Fitting a minibinder to a BEN domain

The surface this minibinder covers is mostly helical. It runs from a stretch of small side chains, past a phenylalanine, to a group of positively charged arginines. It belongs to a BEN domain-containing protein from Actinopteri, a group of ray-finned fishes.

Target sequence: MVEVYKGSNVYSEGMVWKAAIQANSATAMARTLLLGVFDMDTLLRSNLRGGKSKRANYADQKEGLDPLKLDAIYSATMKKFPNAKRGQIGVGINSKLSEIRFRYRKAKREKGCDIFC

Starting binder, 76 residues: MEELKETLDELKTAYDGATGKTYDIQDEVDDYKENGTGLELAAKLEKVLAVLKNIKATLKALIKEYEERIAEAKAQ

Predicted structure:
Amino acid sequence: MVEVYKGSNVYSEGMVWKAAIQANSATAMARTLLLGVFDMDTLLRSNLRGGKSKRANYADQKEGLDPLKLDAIYSATMKKFPNAKRGQIGVGINSKLSEIRFRYRKAKREKGCDIFC
Amino acid sequence: MEELKETLDELKTAYDGATGKTYDIQDEVDDYKENGTGLELAAKLEKVLAVLKNIKATLKALIKEYEERIAEAKAQ
Repeated sequence: MVEVYKGSNVYSEGMVWKAAIQANSATAMARTLLLGVFDMDTLLRSNLRGGKSKRANYADQKEGLDPLKLDAIYSATMKKFPNAKRGQIGVGINSKLSEIRFRYRKAKREKGCDIFC
Repeated sequence: MEELKETLDELKTAYDGATGKTYDIQDEVDDYKENGTGLELAAKLEKVLAVLKNIKATLKALIKEYEERIAEAKAQ
């Protein structure tokens, strides 16, 4: 476990942190950190609530995730990419949440149609 | 140099945003098809997905071009 921003008390899984610091852009780093800071159940719950609200902007995504953890992701990303704006990072986070929700629902449809389990 | 890097960041952000919209719209289309309701809207949304895919391809080409221009400027 690695603290993503000094003093934040927000930690990332170590393999995910290593990939995040190798990112070539602020949005790529933030998308990667999202996977290391939040567990998958948390990310899926937020996507499910966001989908019901039908608000398609990054402000709604911030309300669905722990703001302290989000702030640590923003701070760590902006430290490596000082030219990056908070809005640009938010677009990357929101896009990753959309990807996670889509992949989960697609996999569930394919399995749910096949067998009862 | 800084202007090139700023434009590159904006292009990458636009690409990421288009990617997120693509996933959201594809998810909605798949849901309509599974439920059997709103199929006419689903067909229209599939046309929007095709436009988004073309936009993403253009953005990806521009991102590559700006990365090359930045690399060339650094080699001076």

The binder lays its first helix along this surface. At one end, its Thr13 and Asp16 sit by target Val91 and Ser95. In the middle, its Tyr23 meets target Phe102, and further along, its acidic side chains face target Arg101, Arg105 and Arg109.

All structures and outcomes here come from computation, and none has been measured. Each step makes substitutions in the baseline, the best design so far, and only an improvement is carried forward.

Step 1. Q: Is predicted binding better after Q26G/D27A, or not? A: No, it's worse. Binder Gln26 and Asp27 both rest against target Phe102, and Asp27 forms salt bridges with target Arg105 and Arg109. The variant cannot be placed reliably. Losing the charge may be responsible, though glycine also tends to loosen a helix.

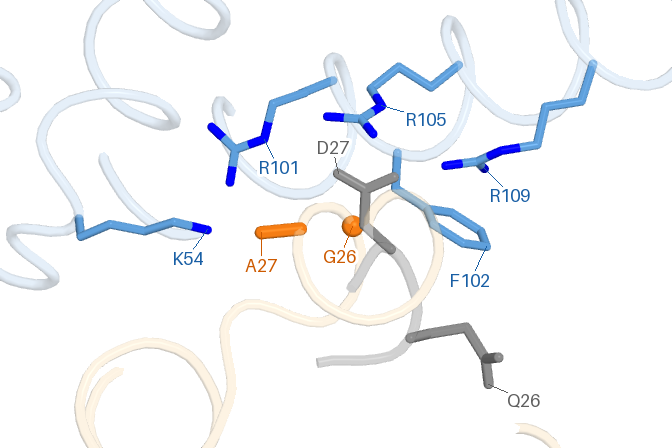
Q26G/D27A laid onto the baseline pose near target Phe102, Arg105 and Arg109, with old side chains gray, new ones orange and target residues blue. In every panel, a dashed line is a polar contact in that particular model; the text counts only contacts that most of the models share.

Step 2. Q: Does Y23W/E34L strengthen or weaken the modelled complex? A: Neither, to any clear degree. Binder Trp23 lies against target Ser98, Glu99 and Phe102, as tyrosine does. Binder Leu34 still touches target Arg109 but gives up the glutamate's salt bridge. A larger ring seems to fit, and that bridge appears dispensable.

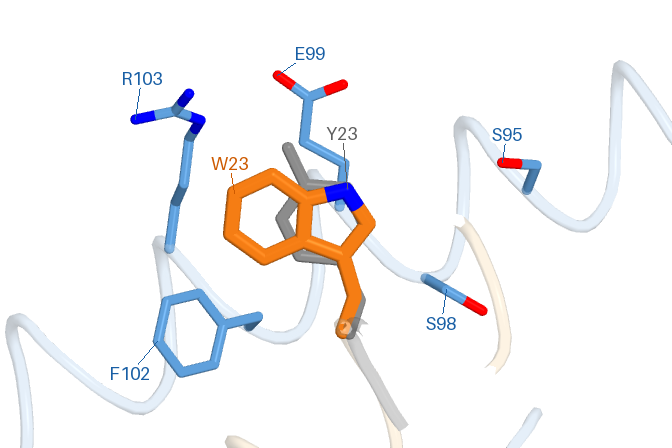
Y23W beside target Ser98, Glu99 and Phe102.

Step 3. Q: How does predicted binding shift, if at all, with D24F? A: It hardly shifts. Binder Asp24 has a hydrogen bond to target Ser98 and a salt bridge to target Arg101, whereas phenylalanine only grazes the serine. Binder Gly20 also loses its backbone hydrogen bond to target Ser95. These links apparently carry little of the load.

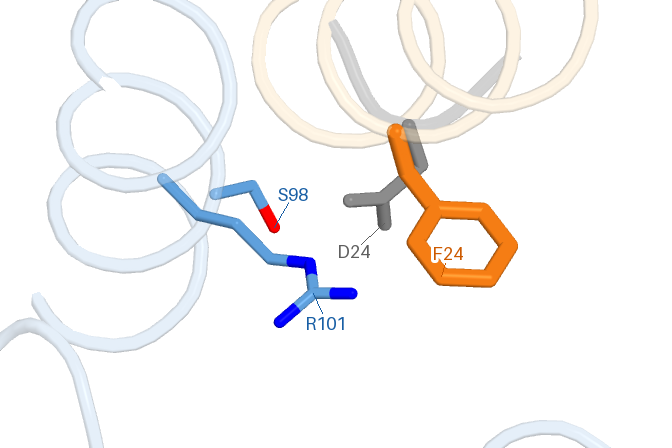
D24F next to target Ser98 and Arg101.

Step 4. Q: Is binding expected to be better after T13Y/Y23V? A: No, far worse. In the baseline, binder Thr13 nestles against target Gln88 and Val91, while binder Tyr23 covers target Ser98, Glu99 and Phe102. No trustworthy arrangement emerges for the variant. Valine is probably too short to replace the ring, and the new tyrosine may crowd its site.

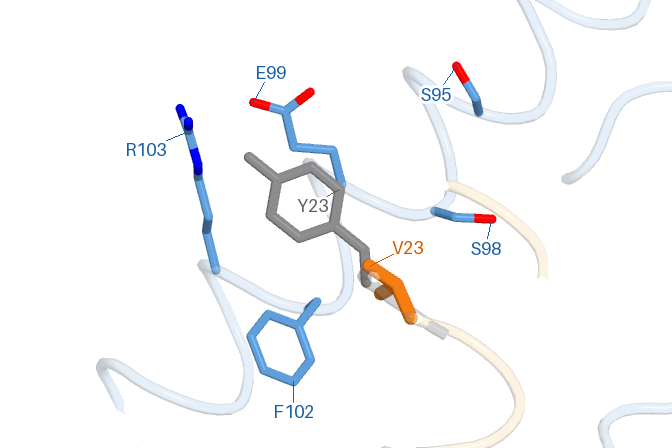
Y23V with target Ser98, Glu99 and Phe102.

Step 5. Q: Does Y23K/D24R strengthen or weaken the predicted complex? A: It weakens it. The binder adopts a different pose, in which neither new side chain keeps hold of the target. The ring against target Phe102 and the acid facing target Arg101 have both become positive residues, which this arginine-rich surface plausibly repels.

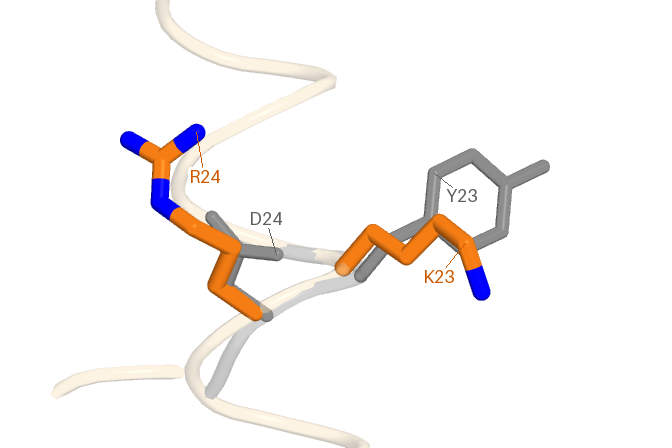
Y23K/D24R with the old binder laid onto the new pose, and no target residue close enough to draw.

Step 6. Q: What shift, if any, does E28V bring to computed binding? A: Essentially none. Binder position 28 makes no lasting contact with the target as either glutamate or valine, which would explain why this acid can go at little cost.

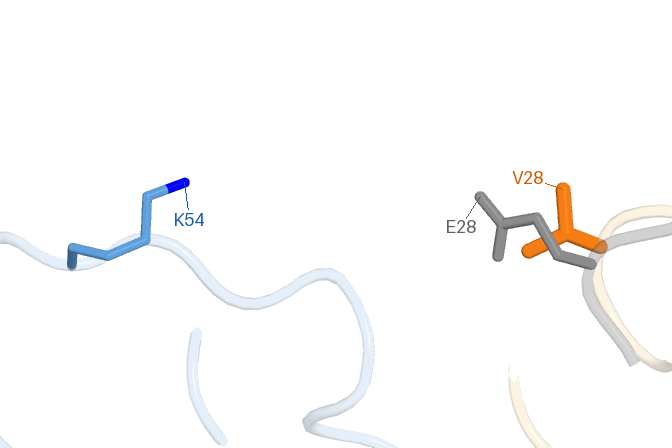
E28V near target Lys54.

Step 7. Q: Is modelled binding better after D27T/D31G, or not? A: No, it's worse. Binder Asp27 and Asp31 both pair with target Arg105, and Asp27 also reaches target Arg109. Without them the binder sits differently, and neither replacement engages the target consistently. The acids likely help align the helix, although a destabilizing glycine could contribute.

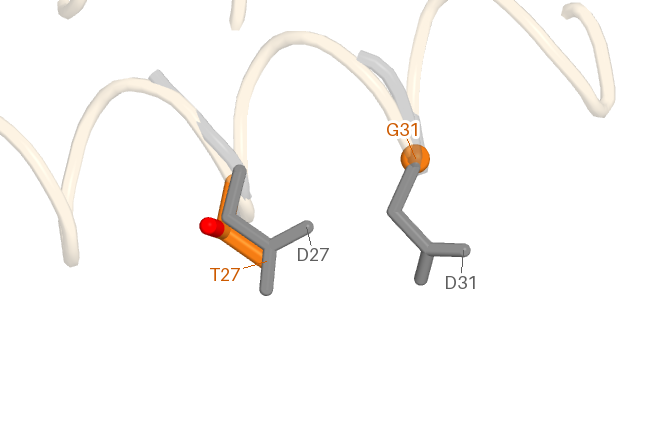
D27T/D31G with the old binder laid onto the new pose, where no target residue is within drawing distance.

Step 8. Q: Does D24S/D27M strengthen or weaken the computed complex? A: It weakens it greatly, leaving no dependable pose. The pair removes the acids that face target Arg101, Arg105 and Arg109. Since binder Asp24 proves replaceable in step 3, suspicion falls mainly on position 27, where methionine offers bulk but no charge.

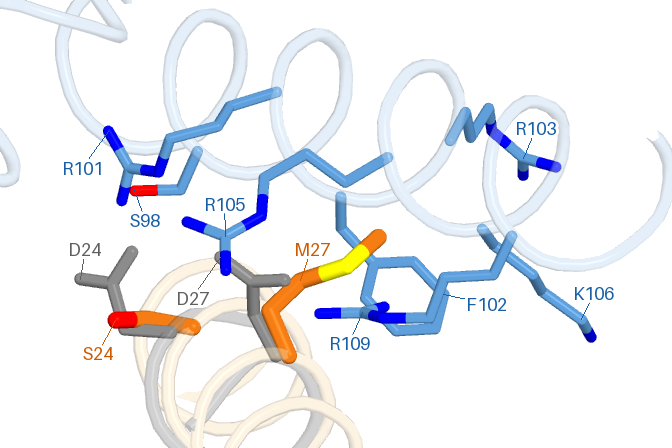
D24S/D27M laid onto the baseline pose by target Ser98, Arg101, Phe102, Arg105 and Arg109.

Step 9. Q: How does predicted binding move, if at all, with G17I/Y23R? A: Sharply downward. Binder Gly17 just brushes target Val91, so isoleucine may lack room there. Arginine meanwhile replaces the ring on target Phe102 with a flexible positive chain. Either could do harm, and the variant's placement is too uncertain to tell.

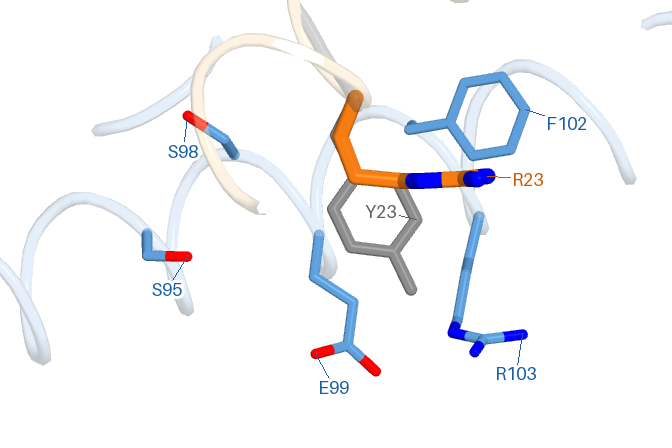
Y23R laid onto the baseline pose among target Ser98, Glu99, Phe102 and Arg103.

Step 10. Q: Is computed binding better after T19S? A: No, about the same. Threonine and serine both make only glancing contact with target Ser95, so the missing methyl group seems unimportant. The salt bridge from binder Asp16 to target Arg31 also disappears, with no evident penalty.

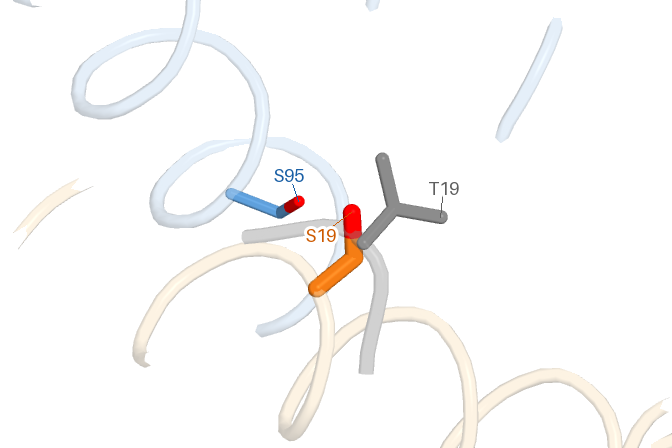
T19S beside target Ser95.

Step 11. Q: Does D27Q strengthen or weaken the modelled complex? A: It weakens it, and this time binder Asp27 is the only residue changed. Glutamine can form hydrogen bonds, but it is longer and neutral, so it cannot reproduce the salt bridges to target Arg105 and Arg109. No convincing pose remains, which suggests that the short acid is an anchor.

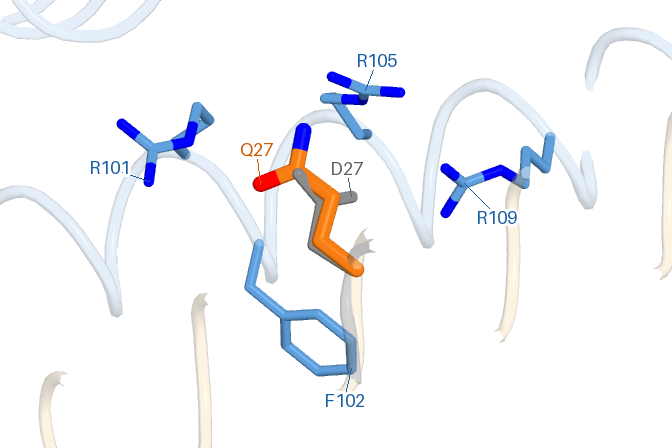
D27Q laid onto the baseline pose near target Phe102, Arg105 and Arg109.

Step 12. Q: Which way, if any, does expected binding shift with T13M/Y23W? A: Downward. Binder Met13 adds target Gly87 to the threonine's neighbours, and binder Trp23 keeps the ring's usual partners. However, binder Asp16 loses its hydrogen bond to target Thr27, and binder Asp30 its salt bridge to target Arg109. Tryptophan is tolerated in step 2, so the longer methionine may be nudging the helix.

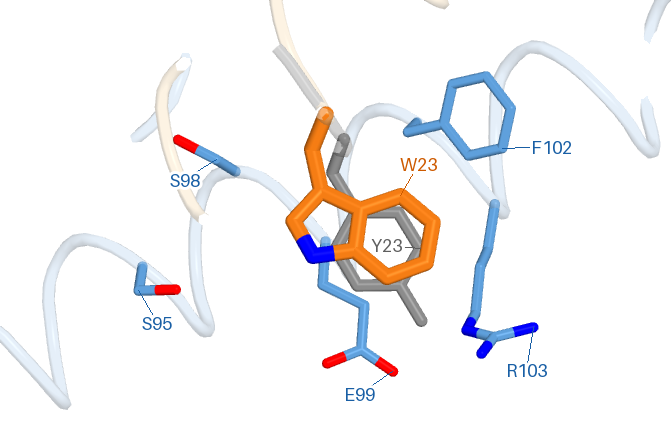
Y23W against target Ser98, Glu99 and Phe102.

Step 13. Q: Is predicted binding better after E34K, or not? A: Better, yes, and this becomes the baseline. Binder Lys34 still lies along target Arg109, exchanging the glutamate's salt bridge for a hydrogen bond to the arginine's backbone. Binder Glu28 gains a salt bridge with target Arg55, while binder Asp27 loses its backbone hydrogen bond to target Arg109. Lysine can donate to a backbone carbonyl, as glutamate and leucine cannot, which may explain a gain that charge alone would not suggest.

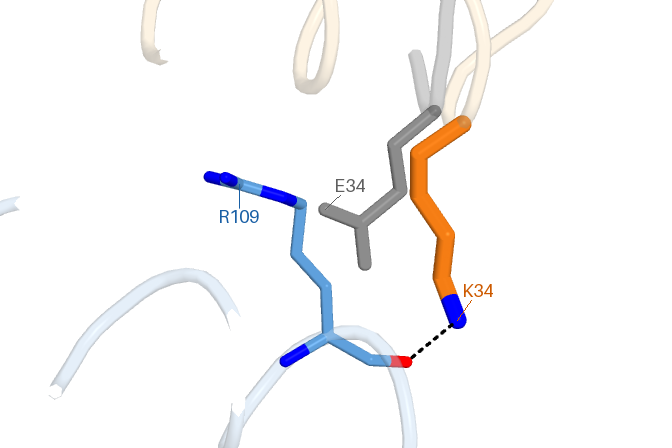
E34K alongside target Arg109.

Step 14. Q: Does D16N/Y23V strengthen or weaken the predicted complex? A: It weakens it severely, and the binder finds no reliable position. Asparagine lacks the charge that binder Asp16 offers target Arg31, and valine lacks the ring that meets target Phe102. This echoes step 4 and points toward Y23V, though that substitution is not isolated in either case.

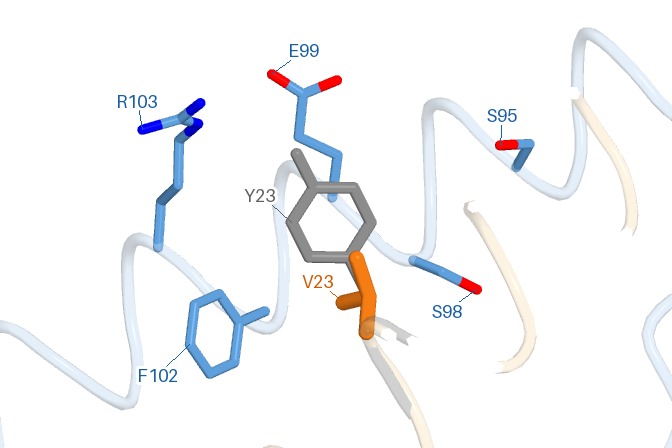
Y23V laid onto the baseline pose by target Ser98, Glu99 and Phe102.

Step 15. Q: How does modelled binding shift, if at all, with D16A/G17F? A: It falls steeply. Alanine cannot keep binder Asp16's salt bridge to target Arg31, and phenylalanine puts a large ring where binder Gly17 approaches target Val91. The pose is unresolved, but crowding at position 17 would fit both this result and step 9.

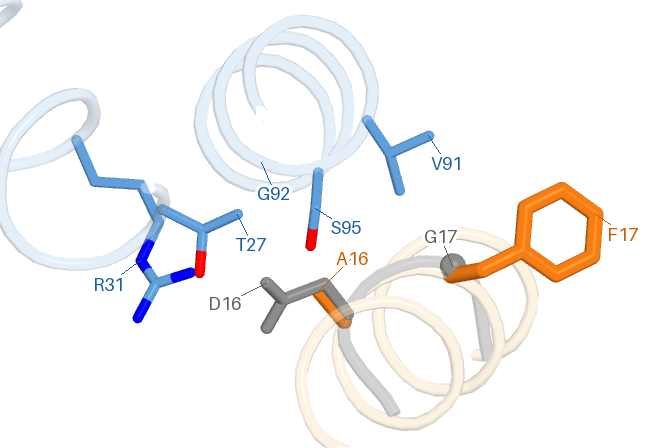
D16A/G17F laid onto the baseline pose near target Thr27, Arg31, Val91, Gly92 and Ser95.

Step 16. Q: Is binding expected to be better after K12R/Y23F? A: Yes, and both substitutions join the baseline. Binder Arg12 reaches target Ser25, where lysine has no stable partner. Binder Phe23 keeps target Ser98, Glu99 and Phe102, so the tyrosine hydroxyl looks unnecessary. Binder Asp16 also settles against target Gly92, while binder Glu28 lets go of target Arg55. Either substitution could supply the gain.

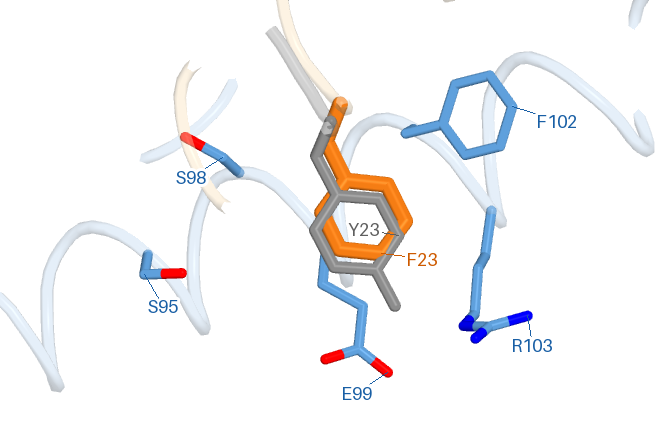
Y23F with target Ser98, Glu99 and Phe102.

Step 17. Q: Does D9N/D30E strengthen or weaken the computed complex? A: It does neither. Binder Asn9 skims target Asn83 and Ala84 as well as Gln88. The longer binder Glu30 keeps target Arg109, and adds packing with target Phe102 and a salt bridge to target Lys106. Binder Asp24 also regains its bridge to target Arg101, absent in the current baseline. The added contacts do not explain the flat result.

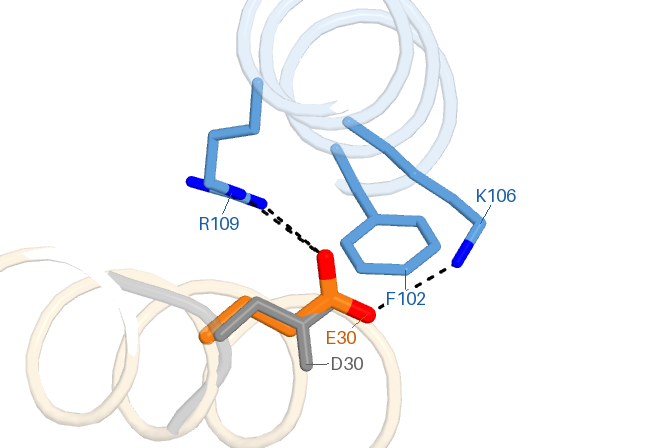
D30E among target Phe102, Lys106 and Arg109.

Step 18. Q: What shift, if any, does R12H/D30E bring to predicted binding? A: A downward one. Binder His12 touches target Ser25 as arginine does, and binder Glu30 repeats its contacts from step 17, but binder Asp16 comes away from target Gly92. The comparison hints that the smaller histidine serves less well, without proving it.

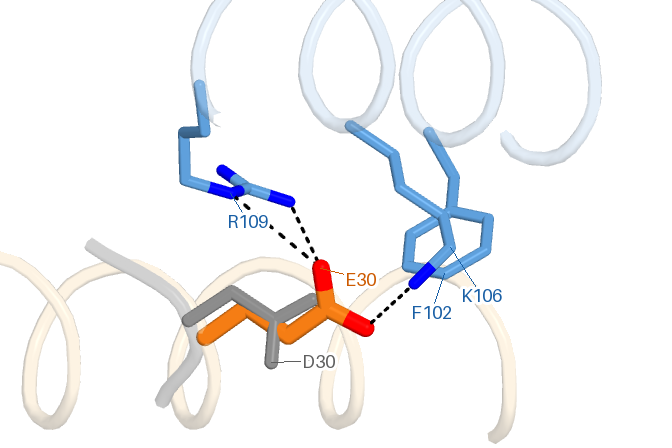
D30E facing target Phe102, Lys106 and Arg109.

Step 19. Q: Is modelled binding better after D9N/R12Y, or not? A: Better, yes, and both are kept. Where binder Asp9 only grazes target Gln88, Asn9 hydrogen-bonds to the backbone of target Asn83. Binder Tyr12 takes over the contact with target Ser25, perhaps covering that loop better with its broad ring. Binder Asp24 regains target Arg101 and binder Asp16 leaves target Gly92, but both also happen in step 18. D9N brings no gain in step 17, so the benefit may lie in the tyrosine or in the combination.

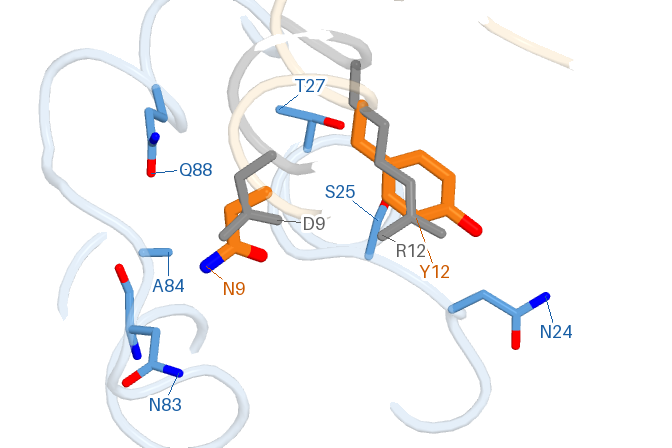
D9N/R12Y near target Asn24, Ser25, Asn83, Ala84 and Gln88.

The best design overall is the one from step 19, which carries D9N/K12Y/Y23F/E34K relative to the start. It is predicted to bind far better than the starting binder, and its interface is modelled with confidence.

Final sequence: MEELKETLNELYTAYDGATGKTFDIQDEVDDYKKNGTGLELAAKLEKVLAVLKNIKATLKALIKEYEERIAEAKAQ

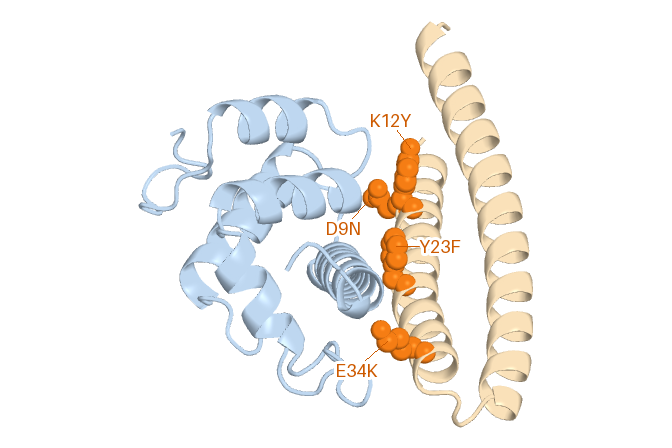
The whole final complex, with the target pale blue, the binder pale orange and the side chains that differ from the start as orange spheres.

For this target, the predictions favor a helix with an aromatic ring in the middle and a short acid one turn later. At binder position 23, phenylalanine, tyrosine and tryptophan all fit against target Ser98, Glu99 and Phe102, with phenylalanine in the best design. Binder Asp27 pairs with target Arg105 and Arg109, and every variant that replaces it fares worse. Binder Asp30 and Asp31 add to that charged patch, while binder positions 19, 24 and 28 each tolerate a substitution made alone.

At the ends of the interface, the predictions favor side chains that can hydrogen-bond to the target's backbone, namely binder Asn9 and Lys34, together with binder Tyr12 against target Ser25. Of these, only the lysine shows a benefit by itself.

They disfavor valine or a positive residue at binder position 23, more bulk at binder Thr13 or Gly17 beside target Val91, loss of binder Asp16, and new glycines in the helix. Those warnings all come from paired substitutions, so they are less certain than the case for keeping the binder's Asp27.